Q: The target is a DinB-like domain-containing protein: MNAADLALLLQEANSAPWESVQSALDMVDGATHPRIGWLTTHLTQTKRGYWAAIAGATGDLPPPDDAGLRRLMGWEVEQTRQLSPEQLSTELTYSEQTMTVAELLRLNARHSVWHAGQLAALAGRVRSA

The starting design is a 63-residue minibinder: SNLTDEEAIAELTRKLDYMDAKGASMDALEIAVMNFADSVGASPELGFRLWQVFMDVLDRRAQ

Modelled complex:
Amino acid sequence: MNAADLALLLQEANSAPWESVQSALDMVDGATHPRIGWLTTHLTQTKRGYWAAIAGATGDLPPPDDAGLRRLMGWEVEQTRQLSPEQLSTELTYSEQTMTVAELLRLNARHSVWHAGQLAALAGRVRSA
Amino acid sequence: SNLTDEEAIAELTRKLDYMDAKGASMDALEIAVMNFADSVGASPELGFRLWQVFMDVLDRRAQ
């Protein structure tokens, strides 16, 4: 996958009108459940971890320190769009596995959709209670 | 899939308990959950229950 394809994949995971992180955050807006807070924090920290690993591999700057999840989701799509083919094929170690920057970005999209599903499930449970 | 939802939960529990006993990182445990859910073709409801197995491991570690 090239940079444009990966950026589109990540944009869909983050912001598509259905089954995205942003759509799931809208569904849980105003709800209270300790795991909603955990998921929001976890998504932010994990995405920052991915980009720290990418920055280490590519020499690029890490994400802004003050970016929350929504800003980070927009930032990372634009950053992905700008990566060169050489940067995308650069190897790194993440979670004791060797993979490319491109493979880590695909993991980022998978992880985002995974937790969007969990946020949506929590929205259903808190509304039913 | 060859597994019922309850069998899938039991199998993932065994896998994560084994990985936890060997000192697997949180990220490694989470990747294993995601891969397992894909391998069994988990519905959204089963996926949520499998994620709760992972959260139980994390809660145990925090004590």

How does it sit on the target?

A: Every structure and change in binding described here is computed, not measured. The binder's second helix sets Glu30 among the target's His42, His111 and His115, lays Val33, Met34 and Ala37 against target Trp114, and reaches target Arg110 with Asn35 and Asp38. Its third helix, bearing Phe48, Trp51, Met55, Leu58 and Asp59, covers a surface that includes the target's Arg35, Trp38 and Gln118.

Q: Tell me what the binder swap Trp51Arg does to affinity.

A: It lowers predicted affinity. Trp51 rests against the target's Arg35, Trp38, Leu39 and Trp114 and hydrogen-bonds to its Gln118. The arginine design has no reliable placement, but it probably suffers from trading a broad ring for a positive charge near Arg35.

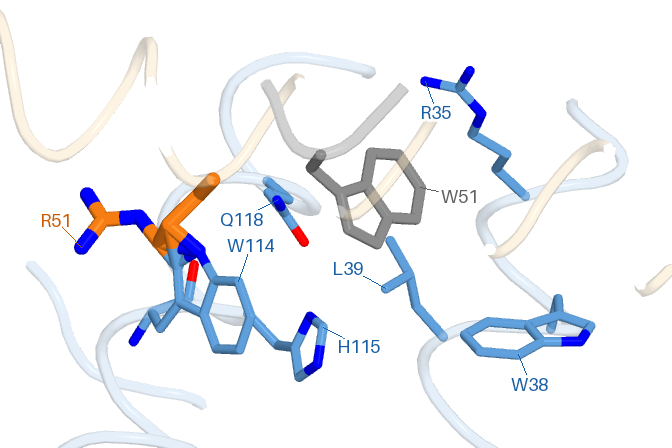
Trp51Arg is shown with the old side chain gray, the new one orange, and target Arg35, Trp38, Leu39, Trp114 and Gln118 among the residues in blue. These views use one predicted model apiece and draw its polar contacts as dashes; a bond that most other predictions lack is treated as absent in the text.

Q: Does Glu30His gain or lose affinity compared with the current lead?

A: It is predicted to lose affinity. Glu30 hydrogen-bonds to target His42, His111 and His115. Where the replacement sits is uncertain, but a bulkier, mostly neutral ring may partner those histidines less well than a carboxylate.

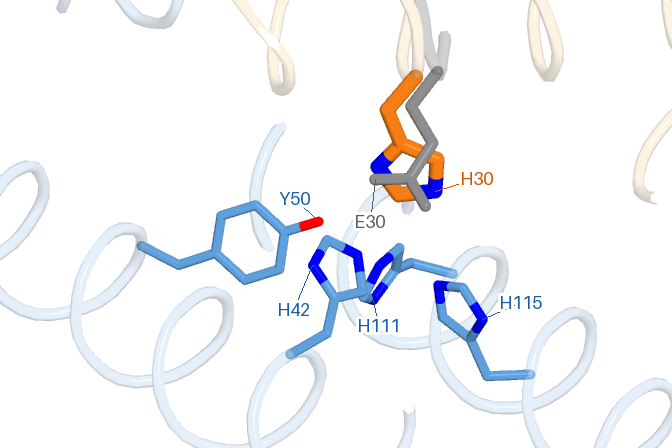
Glu30His is shown with target His42, Tyr50, His111 and His115.

Q: Could Trp51Tyr cost the binder some of its grip?

A: Yes, the modelled grip loosens, and the design has no dependable pose. Tyrosine is aromatic and can hydrogen-bond, but its smaller ring may not span the target from Trp38 to Gln118 as tryptophan does.

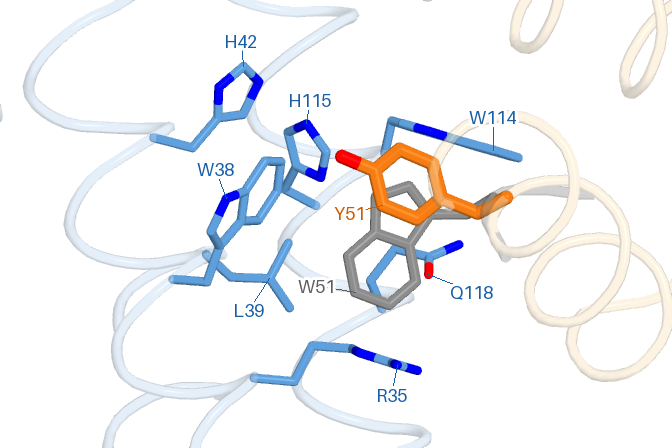
Trp51Tyr is shown with target residues including Trp38, His42, Trp114 and Gln118.

Q: What does Trp51Val do to affinity?

A: It lowers computed affinity. Valine's contacts are unresolved, but a short, branched side chain would likely leave much of the tryptophan's space empty, despite being hydrophobic.

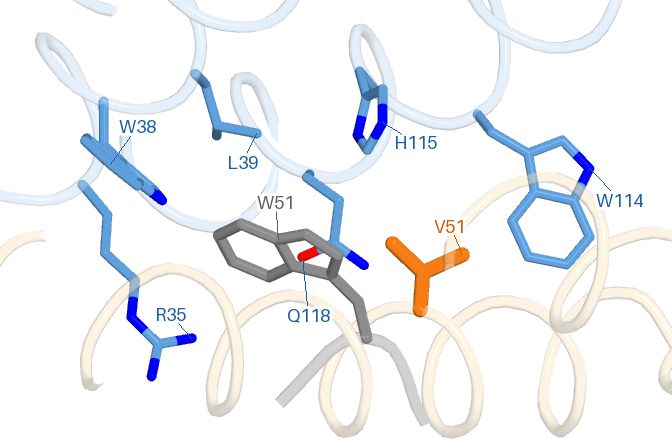
Trp51Val is shown with target residues including Trp38, Leu39, Trp114 and Gln118.

Q: Does Asn35Gln gain or lose affinity?

A: It loses predicted affinity. The binder's Asn35 hydrogen-bonds to target Arg110. Glutamine carries the same amide one carbon farther out, which may spoil the geometry, though there is no trustworthy pose to confirm that.

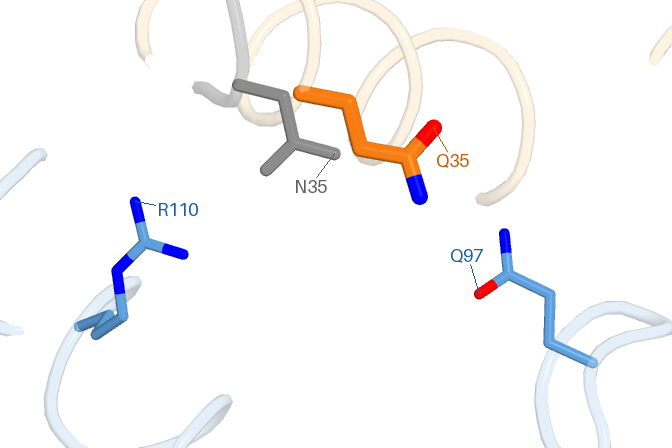
Asn35Gln is shown with target Gln97 and Arg110.

Q: Could Met55Phe loosen the grip?

A: Yes, a looser grip is expected, so the starting design remains the current lead. Met55 lies against target Arg35 and Trp38. The new ring cannot be placed with confidence; perhaps it is too rigid for a spot that flexible methionine fits.

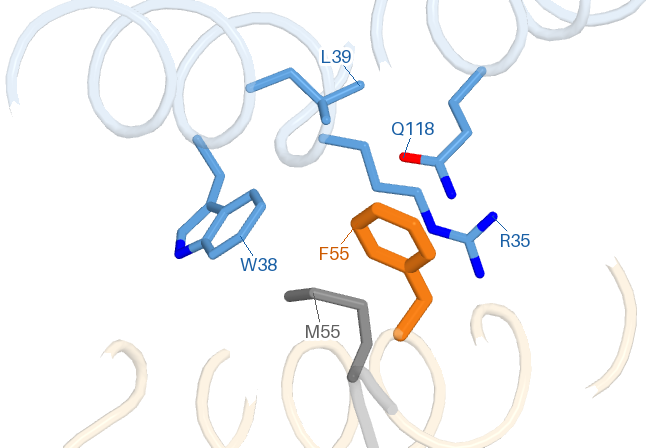
Met55Phe is shown with target Arg35, Trp38, Leu39 and Gln118.

Q: Tell me what Gln52Glu does to affinity.

A: It raises predicted affinity, and this design becomes the current lead. Neither residue at this third-helix position keeps a lasting contact with the target, so contacts do not explain the gain. Longer-range attraction to the target's arginines is one possibility.

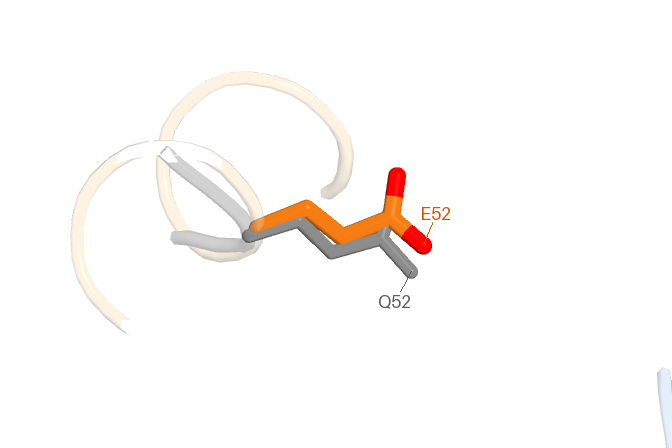
Gln52Glu is shown with no target residue close enough to draw.

Q: Does Trp51Ser gain or lose affinity against that lead?

A: It loses a great deal of predicted affinity. In the lead, Trp51 nestles against target Arg35, Trp38 and Leu39 and hydrogen-bonds to Gln118. The serine design has no clear pose, and so small and polar a residue presumably replaces little of that packing.

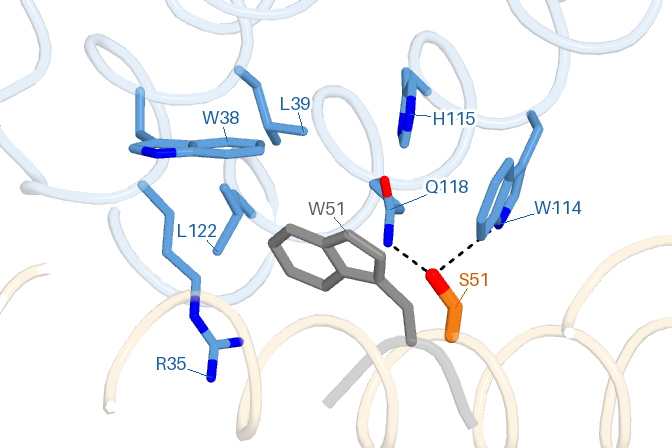
Trp51Ser is shown with target residues including Arg35, Trp38, Leu39 and Gln118.

Q: Could Ala37Arg cost some grip?

A: Yes, the computed grip weakens. Arginine touches target Trp114 as alanine does, but brings a positive charge close to target Arg110, which loses its hydrogen bond to binder Asn35. These costs seem to outweigh new packing of binder Ile31 and Met34 against target Gln97 and Leu107, respectively.

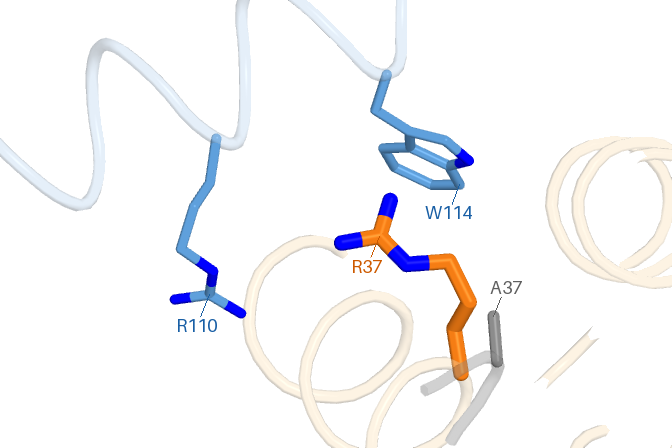
Ala37Arg is shown with target Arg110 and Trp114.

Q: What does Glu30Asp do to affinity?

A: It raises predicted affinity greatly, and joins Gln52Glu in the current lead. Aspartate keeps the hydrogen bonds to target His42, His111 and His115 while giving up glutamate's packing against His111. Elsewhere, binder Phe54 now meets target Trp38. The shorter acid may let the binder settle closer while still satisfying the histidines.

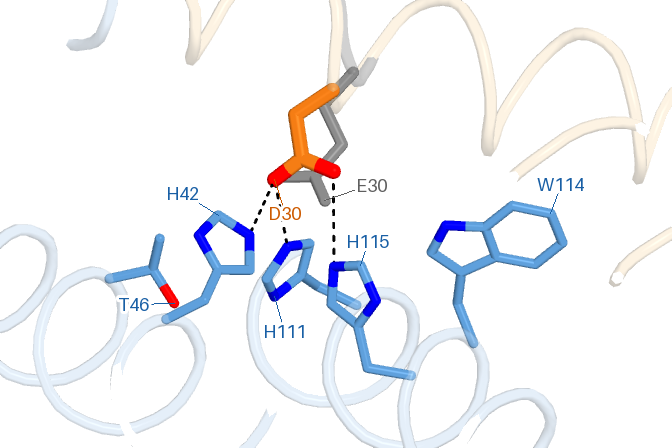
Glu30Asp is shown with target His42, Thr46, His111, Trp114 and His115.

Q: Does Asp27Thr+Val33Thr gain or lose affinity?

A: It gains modelled affinity, and both swaps enter the current lead. Asp27, which hydrogen-bonds to target Tyr94 in the starting design, by now only grazes it, whereas Thr27 packs against it. Meanwhile, Thr33 keeps only a light touch on target Trp114, where valine sits snugly. Threonine's methyl group may suit the Tyr94 ring, but neither swap can be credited alone.

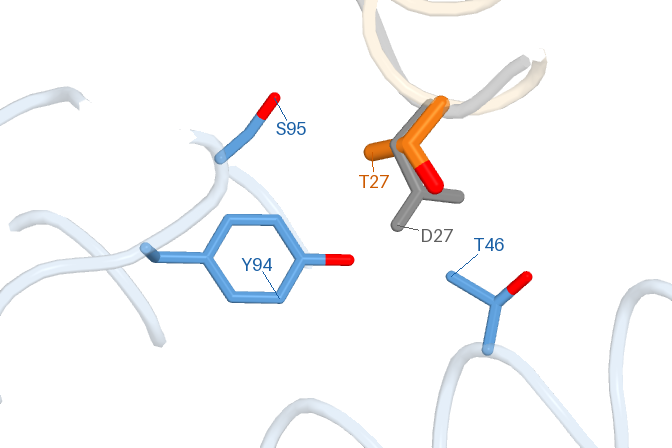
Asp27Thr is shown with target Thr46, Tyr94 and Ser95.

Q: Could Asn2Gly cost the binder any grip?

A: No, the predicted grip stays about the same, and the current lead keeps Asn2. Neither residue in this loop near the binder's start steadily engages the target, which fits the lack of effect.

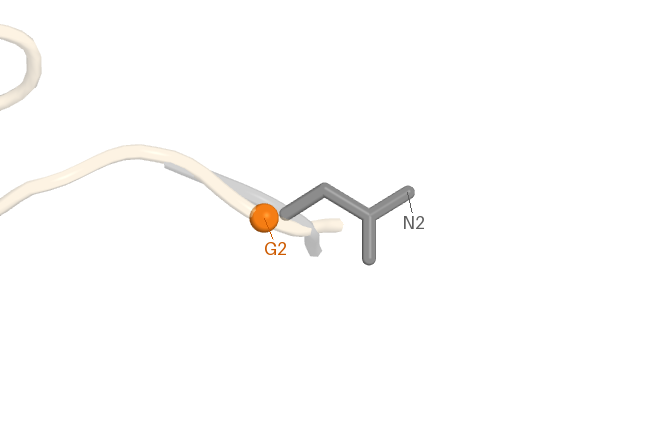
Asn2Gly is shown with no target residue near enough to draw.

Q: Tell me what Ala37Leu+Leu58Tyr does to affinity.

A: It lowers computed affinity sharply. Ala37 lies against target Trp114, and Leu58 against target Trp38. Both replacements are larger and might crowd those rings, but the pose is uncertain and either swap could be responsible.

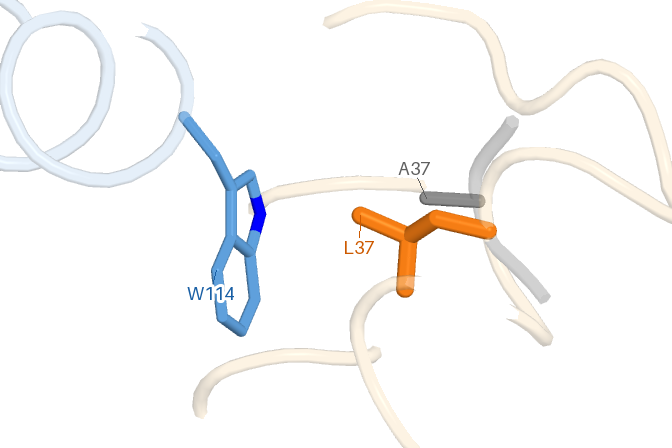
Ala37Leu is shown with target Trp114.

Q: Does Phe48Ser gain or lose affinity?

A: It is expected to lose affinity. Phe48 presses against target Gln118, Ala121, Leu122 and Arg125, a patch that serine merely brushes. Binder Glu52 gains a salt bridge to target Arg35, apparently too little to make up for the missing ring.

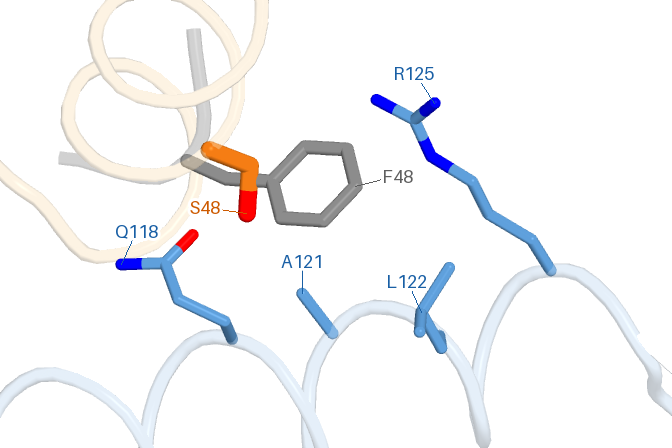
Phe48Ser is shown with target Gln118, Ala121, Leu122 and Arg125.

Q: Could Ser25Val loosen the grip?

A: Yes, the modelled grip loosens greatly. Ser25, in the loop before the binder's second helix, only skims target Ser95, and the valine design has no reliable pose, so contacts do not explain the loss. Serine often caps the start of a helix, a role valine would fill poorly.

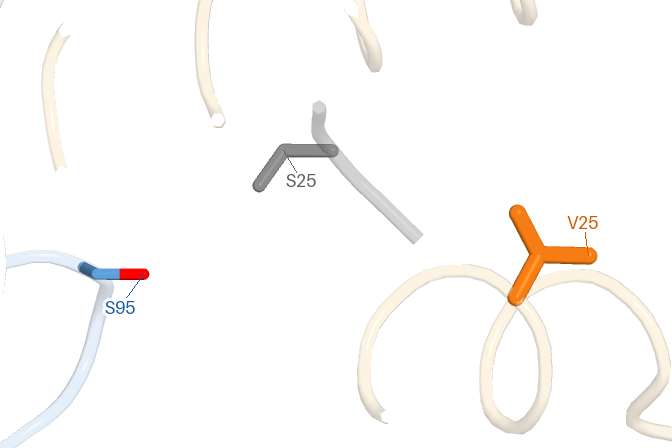
Ser25Val is laid onto the earlier design's pose, beside target Ser95.

Q: What does Met34Phe+Asp38Ala do to affinity?

A: It lowers predicted affinity steeply. Like Met34, Phe34 lies against target Arg110 and Trp114, but it exchanges contact with target His111 for Leu107. Alanine removes binder Asp38's salt bridge to Arg110. The altered packing, the lost charge pair or both could be the cause.

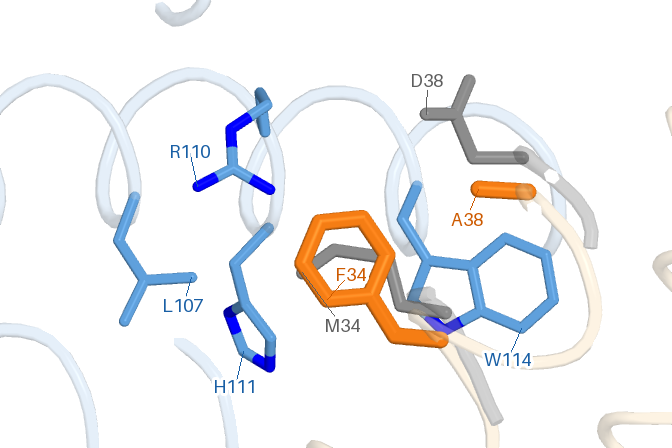
Met34Phe+Asp38Ala is shown with target Leu107, Arg110, His111 and Trp114.

Q: Which design ranks best overall?

A: The one carrying Asp27Thr+Glu30Asp+Val33Thr+Gln52Glu, which is predicted to bind far better than the start. Its sequence is: SNLTDEEAIAELTRKLDYMDAKGASMTALDIATMNFADSVGASPELGFRLWEVFMDVLDRRAQ

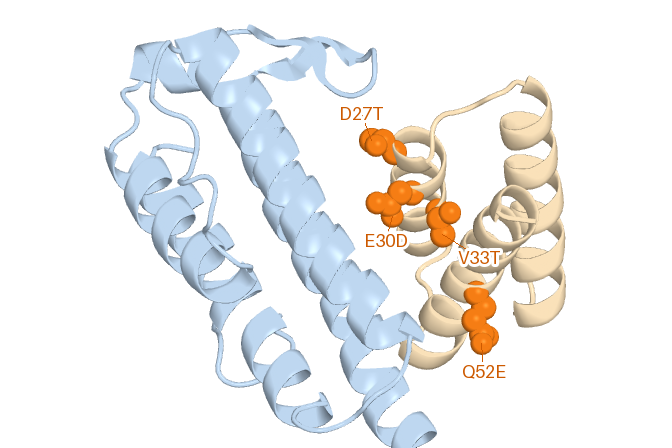
The final complex is shown with the target pale blue, the binder pale orange, and side chains that differ from the start as orange spheres.

Q: What does this target want from a binder?

A: On the binder's second helix, the predictions favor a short acid at position 30, facing the target's histidine cluster: aspartate outranks glutamate, which outranks histidine. They favor asparagine over glutamine at 35, and alanine over arginine at 37, both near target Arg110. Threonines at 27 and 33 are supported only as a pair, as is keeping flexible Met34 with acidic Asp38.

On the third helix, they favor large aromatics at 48 and 51: phenylalanine for the patch around target Leu122, and tryptophan between target Trp38 and Gln118. Binder Phe54, Met55 and Leu58 cover that same Trp38, and binder Asp59 pairs with target Arg35. Glutamate is preferred to glutamine at 52, even without a steady contact.

The predictions argue against shrinking those aromatics, placing positive charge beside the target's arginines, putting phenylalanine at 55, enlarging 37 and 58 together, or replacing the binder's loop residue Ser25 with valine.